# Minibinder changes against antibiotic biosynthesis monooxygenase

The target was antibiotic biosynthesis monooxygenase from Mycobacteriaceae.

Target sequence: MSVTVMLELRFKPESVAEAREVFVRELAKTRGFKGANVIDVLVDEDDEAHWIIYEVWETVADDEAYRAFRAGDGKITDLPPLLAAPPVKTRYITTDV

Starting binder: VSEETLDRFAEAAAEDEEEIEREMDEVGDEEEVRMAAEFLIAFLPSRQARRLARALRRWLRRR

Computed backbone of the complex, before any changes:
């Protein structure tokens, strides 16, 4: 069963350009993972420092394997200094409505 | 938040909730603890993330 992840990010205003570079680099890796069916960066049209990383993974296991990579060798050590607030991640399943 | 704090919390999250709370006590500063924990919750696998979230809630209640 596929899962959808919304990763909300709030950057320091002065760090947006660097955040863009970090995510170009890192999402290239993310898009190469098995089951990474959609990886989009959504930017709040009223606040360029407010992003949602929109992800659709083929299975929960695929999402978990990717997270294991980010917990280990794939840590993004240059991301935390760019944030004005902690990230907020929510994982969703699709329903018939 | 320092890379060292992130590493310590991530390693503790692989062990158990009490180890996480000990690391949080060592840091002490509520803002740094929240930032480190919530950052890792967004990036860790579900089991470790849930363990860290529970530890954070318990640590905050003790303050």
């Amino acid at each position: 069963m596929s899962v959808t992840v919304m990763l909300e990010l709030r950057f320091k205003p002065e760090s947006v350009a660097e955040a863009r570079e970090v995510f170009v680099r890192e999402l290239a890796k993310t898009r190469g993972f098995k089951g990474a069916n959609v990886i989009d960066v959504l930017v709040d049209e009223d606040d360029e420092a407010h992003w949602i990383i929109y992800e659709v993974w083929e299975t929960v296991a695929d999402d978990e394997a990717y997270r294991a990579f980010r917990a280990g060798d794939g840590k993004i050590t240059d991301l935390p200094p760019l944030l004005a607030a902690p990230p907020v991640k929510t994982r969703y399943i699709t329903t018939d409505v | 938040v320092s890379e060292e704090t992130l590493d310590r919390f991530a390693e503790a999250a692989a062990e158990d909730e009490e180890e996480i709370e000990r690391e949080m006590d060592e840091v002490g500063d509520e803002e740094e603890v929240r930032m480190a924990a919530e950052f890792l919750i967004a990036f860790l696998p579900s089991r470790q993330a849930r363990r860290l979230a529970r530890a954070l809630r318990r640590w905050l209640r003790r303050r």

All structures and outcomes here were computed rather than measured, so real binding may differ.

## A42->G

Binder A42, in helix 3, rested against target P87 and made a backbone hydrogen bond to target K89. The predicted effect of glycine was negative, and the starting design remained the baseline. The mutant could not be placed reliably on the target. Losing the methyl group probably both removed packing and loosened the helix.

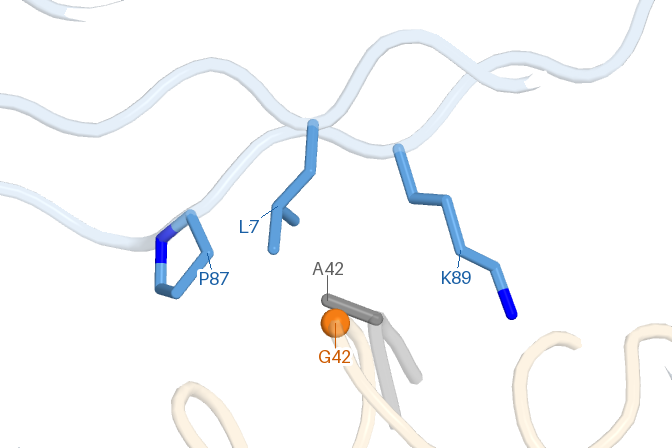
A42->G near target L7, P87 and K89, with the old side chain gray, the new one orange and target residues blue. Each close-up shows one of several predicted models, with close polar atoms joined by dashes; the text counts only contacts that most of the models share.

## D7->E

In helix 1, binder D7 formed a salt bridge with target K75. Lengthening it to glutamate was about neutral in silico, so aspartate stayed. E7 had no lasting contact with the target, suggesting that the bridge contributed little.

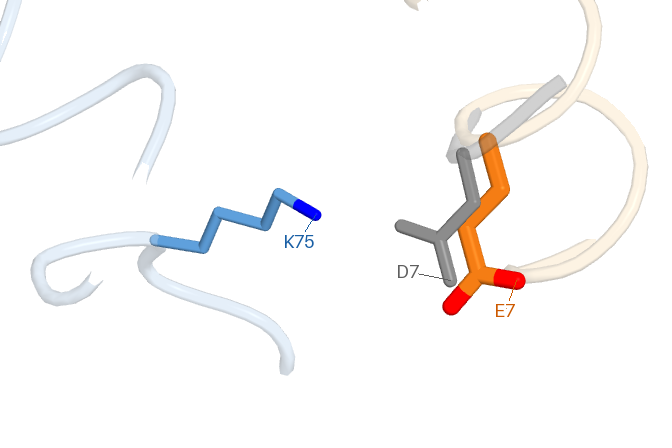
D7->E beside target K75.

## F39->Y

Binder F39, in helix 3, lay against a hydrophobic patch formed by target L79, P80, L83 and P87. The tyrosine mutant far outperformed the baseline in silico and replaced it. Y39 touched the same residues, while binder F43 lost its contact with target R70. These contacts did not explain the gain, though the ring may have preserved the packing while its hydroxyl suited a partly exposed edge.

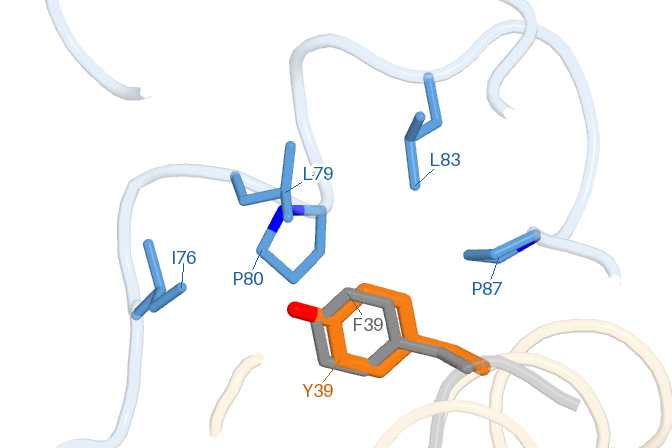
F39->Y among target I76, L79, P80, L83 and P87.

## Y39->D

The binder's new Y39, on that same patch, was changed to aspartate. The predicted effect was strongly negative, and tyrosine was retained. No dependable binding pose emerged. A short, charged side chain presumably could not cover the leucines and prolines as either aromatic ring had, and would be costly to bury.

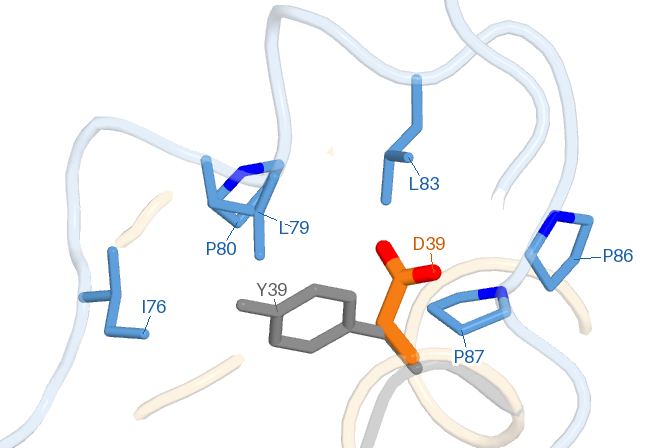
Y39->D, overlaid on the earlier design's pose, with target I76, L79, P80, L83, P86 and P87.

## A53->K

Lysine replaced binder A53, a helix 4 residue with no persistent target contact. The mutant roughly matched the baseline in silico and was not kept. K53 did not engage the target either, so the added charge was probably too distant to matter.

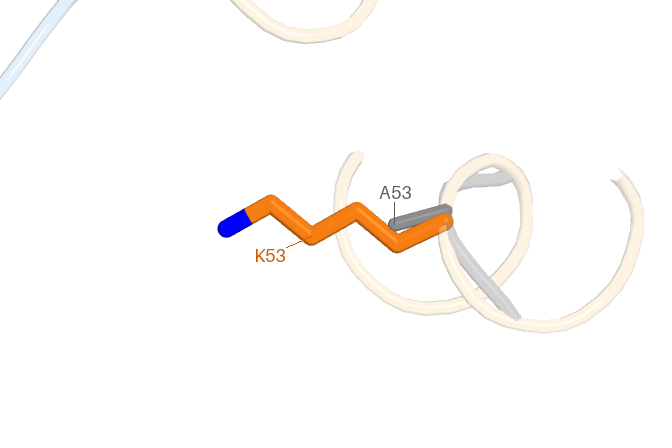
A53->K, with no target residue close enough to draw.

## I41->Y

Binder I41, in helix 3, only grazed target K89. With tyrosine there, the design underperformed badly in silico, and isoleucine stayed. The mutant's placement was uncertain. Losing so light a contact hardly explained this, but the larger ring may have crowded the interface or disturbed the binder's own packing.

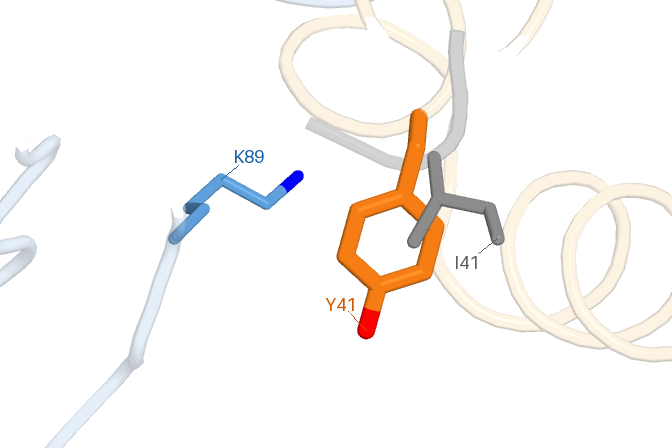
I41->Y beside target K89.

## V1->Y

At the binder's N-terminus, the loop residue V1 brushed target P80. Tyrosine had a large negative predicted effect and was dropped. The prediction gave no trustworthy arrangement of the two chains, and the old contact offered no clear reason for such sensitivity.

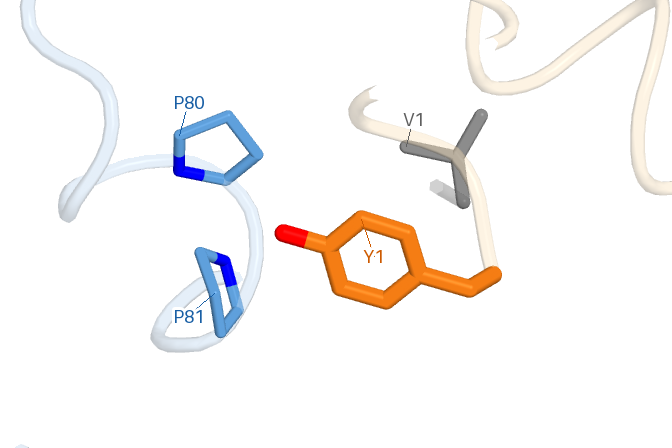
V1->Y, overlaid on the earlier design's pose, near target P80 and P81.

## L6->W

Binder L6 reached from helix 1 to pack against target P80. The tryptophan mutant fell far below the baseline in silico, so leucine remained. No well-defined complex was predicted, perhaps because the indole was too bulky for the space beside P80.

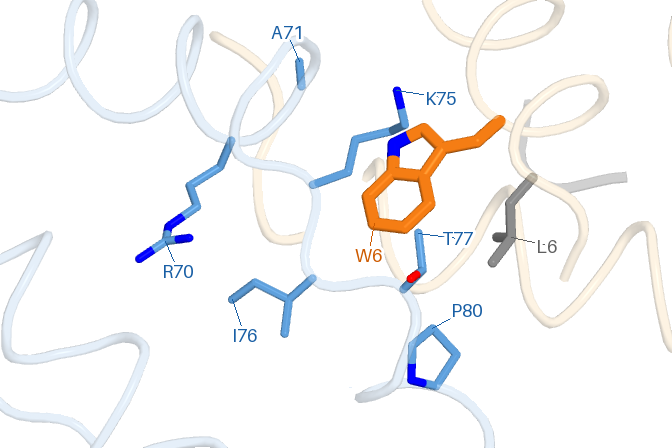
L6->W with target R70, A71, K75, I76, T77 and P80.

## M35->I

In helix 3, binder M35 lay across the target loop residues A85 and P86. The predicted effect of isoleucine was strongly negative, and the baseline stood. This mutant lacked a reliable pose. Isoleucine is also hydrophobic, but it is shorter and branches next to the backbone, which may have kept it from reaching along the loop.

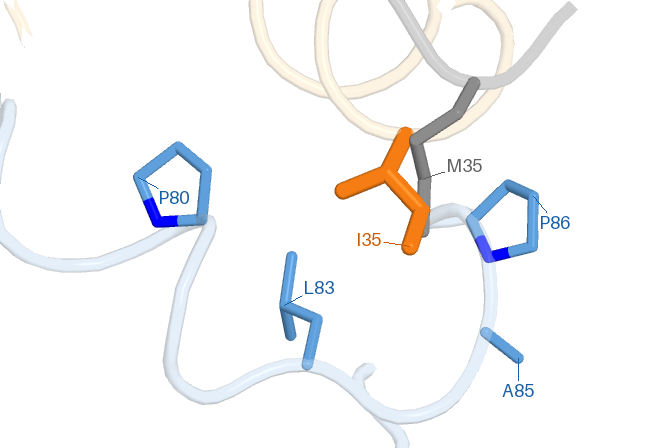
M35->I near target P80, L83, A85 and P86.

## F43->M

Binder F43, at the end of helix 3, contacted target L7, L79 and P87 in the baseline. Methionine had a positive predicted effect and was carried forward alongside Y39. M43 made only glancing contacts with target L7, R67, R70 and L79, so tighter packing at this position did not explain the gain. A slimmer, more flexible side chain may have let the surrounding interface settle better.

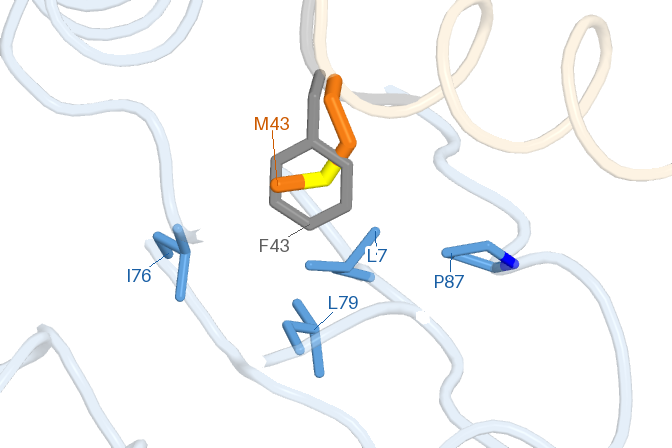
F43->M among target L7, I76, L79 and P87.

## P45->W

Binder P45, in the loop between helices 3 and 4, sat against R67 and A68 on a target helix. Changing it to tryptophan gave a mutant that greatly underperformed in silico and was set aside. Its position on the target was unresolved. The change probably cost the loop its proline-imposed shape, and the added bulk may have fitted poorly too.

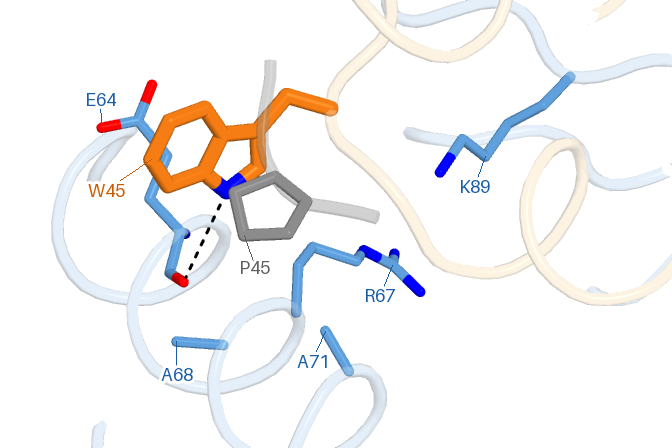
P45->W with target E64, R67, A68, A71 and K89.

## E38->D

Binder E38, in helix 3, leaned on target P86. Shortening it to aspartate had a strongly negative predicted effect, so glutamate was kept.

D38 still touched P86, but other contacts shifted. Binder L6 moved from target P80 to K75, binder M35 moved from target P86 to P80, and binder V1 also settled against P80. Binder Y39 lost target L83. Aspartate's shorter reach and weaker helix preference may have altered how helix 3 sat on the hydrophobic patch, even with the charge unchanged.

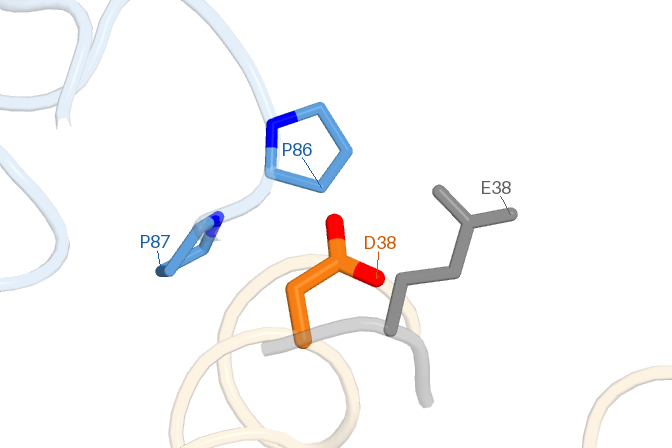
E38->D beside target P86 and P87.

## P45->I

Isoleucine replaced binder P45, the loop residue against target R67 and A68. This mutant underperformed by a wide margin in silico, leaving proline in place. It had no convincing bound pose. Since two differently sized hydrophobic replacements both fared poorly, proline's compact ring and restricted backbone likely mattered more than nonpolar surface alone.

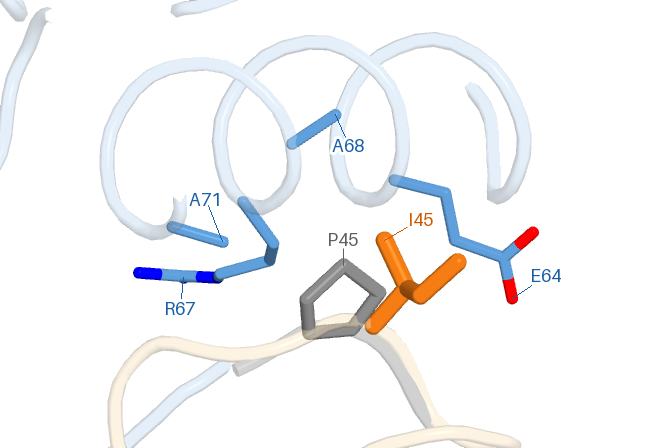
P45->I near target E64, R67, A68 and A71.

## S46->D

At the start of helix 4, binder S46 was hydrogen-bonded to target E64 through both backbone and side chain. Aspartate made little predicted difference and was not adopted. D46 kept the backbone bond, packed against E64 and formed a salt bridge with target R91. It also brought a negative charge close to that of E64, so attraction and repulsion may have cancelled.

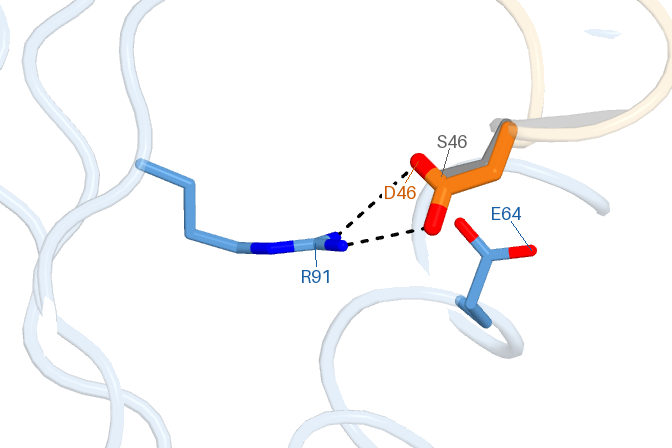
S46->D with target E64 and R91.

## M35->F

Binder M35, still against target A85 and P86, was changed to phenylalanine. The mutant outperformed in silico and became the baseline, now carrying F35, Y39 and M43. F35 held both contacts and added target L83, which binder Y39 also touched. The ring probably extended the hydrophobic coverage, offering reach without isoleucine's branch beside the backbone.

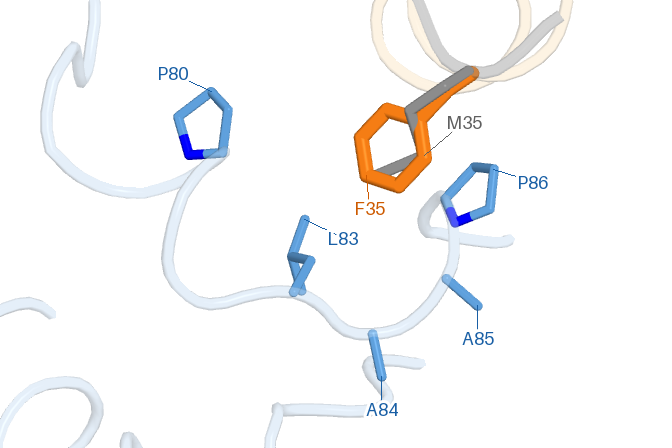
M35->F among target P80, L83, A84, A85 and P86.

## R47->E

Binder R47, in helix 4, had no stable partner on the target. Reversing its charge with glutamate left the prediction essentially unchanged, and arginine stayed. E47 found no partner either, suggesting that charge here had little bearing on the interface.

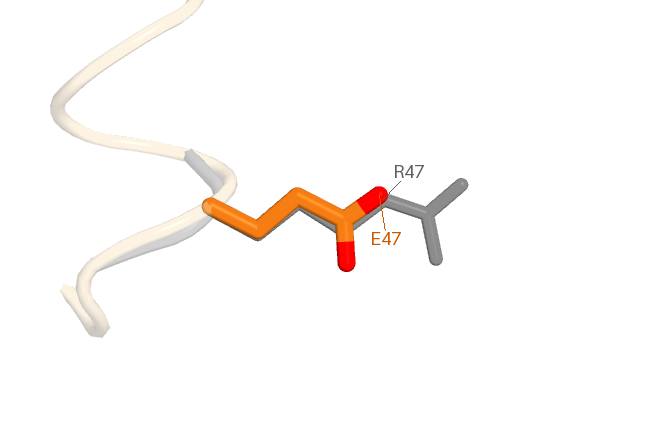
R47->E, with no target residue near enough to show.

## L44->E

In the loop after helix 3, binder L44 covered target A71. The predicted effect of glutamate was negative, and the change was discarded. E44 made a backbone hydrogen bond to target R67 but lost the packing against A71. That bond apparently did not make up for a nonpolar contact suited to alanine's methyl group.

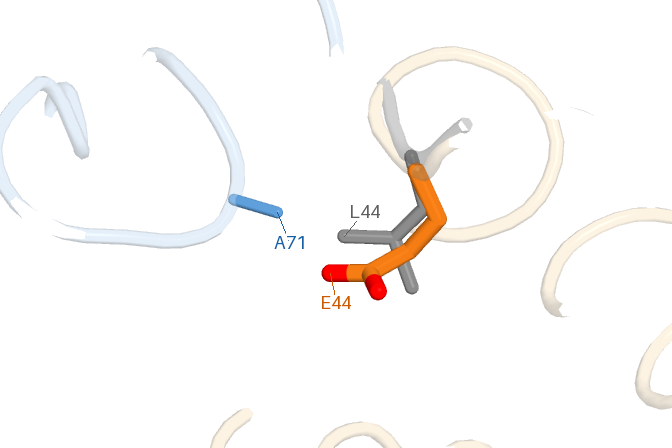
L44->E beside target A71.

## S46->D alongside F35

Binder S46, still hydrogen-bonded to target E64, was changed to aspartate again, this time in the baseline containing F35. The predicted effect was again about neutral, and serine remained. D46 retained the backbone bond, packed against E64 and bridged to target R91, with the nearby charge of E64 probably offsetting the bridge as before.

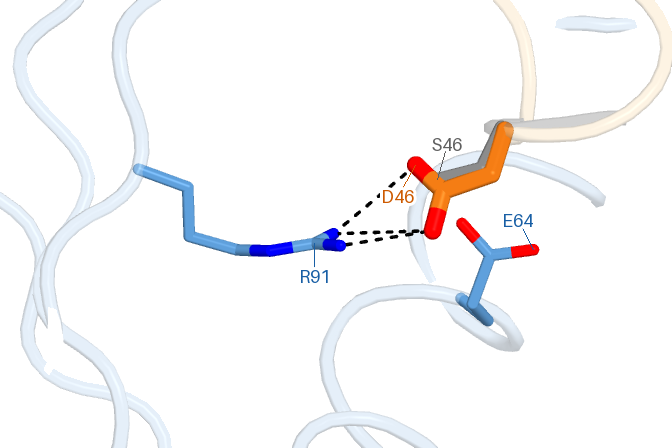
S46->D shown with target E64 and R91.

## F39->Y, F43->M and M35->F together

The best design carried these three changes. It far outperformed the starting binder in silico, and its interface was predicted with confidence.

Final binder: VSEETLDRFAEAAAEDEEEIEREMDEVGDEEEVRFAAEYLIAMLPSRQARRLARALRRWLRRR

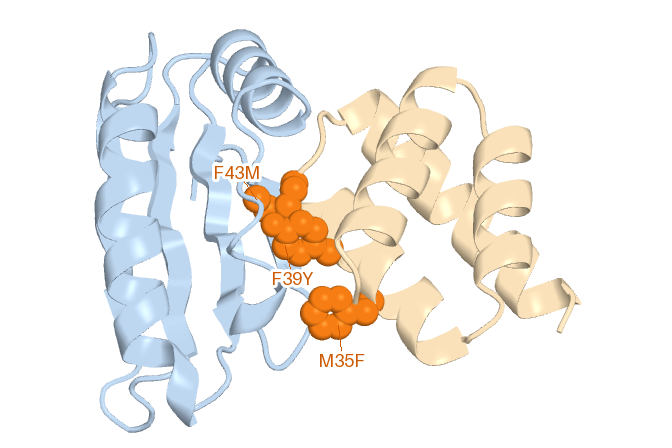
The whole final complex, with the target pale blue, the binder pale orange and side chains that differ from the start as orange spheres.

## What the predictions favored

The predictions favored aromatic residues on binder helix 3 facing the target's leucine- and proline-rich surface: tyrosine at 39 against target L79, P80, L83 and P87, and phenylalanine at 35 against target L83, A85 and P86. On the same helix, they preferred glutamate to aspartate at 38, alanine to glycine at 42, and flexible methionine to phenylalanine at 43.

Around this core, they favored keeping binder L6 against target P80, a nonpolar L44 against target A71, and the rigid P45 against target R67 and A68. Binder position 46 accepted serine or aspartate, both of which kept the backbone bond to target E64.

The changes to avoid were acidic residues at the binder's nonpolar contacts 39 and 44, large aromatics at 1, 6, 41 and 45, and isoleucine at 35 or 45. Losing the salt bridge at 7, gaining one at 46 or altering charge at 47 or 53 made little predicted difference. Predicted binding appeared to depend mainly on hydrophobic side chains of suitable shape, held on a well-ordered backbone.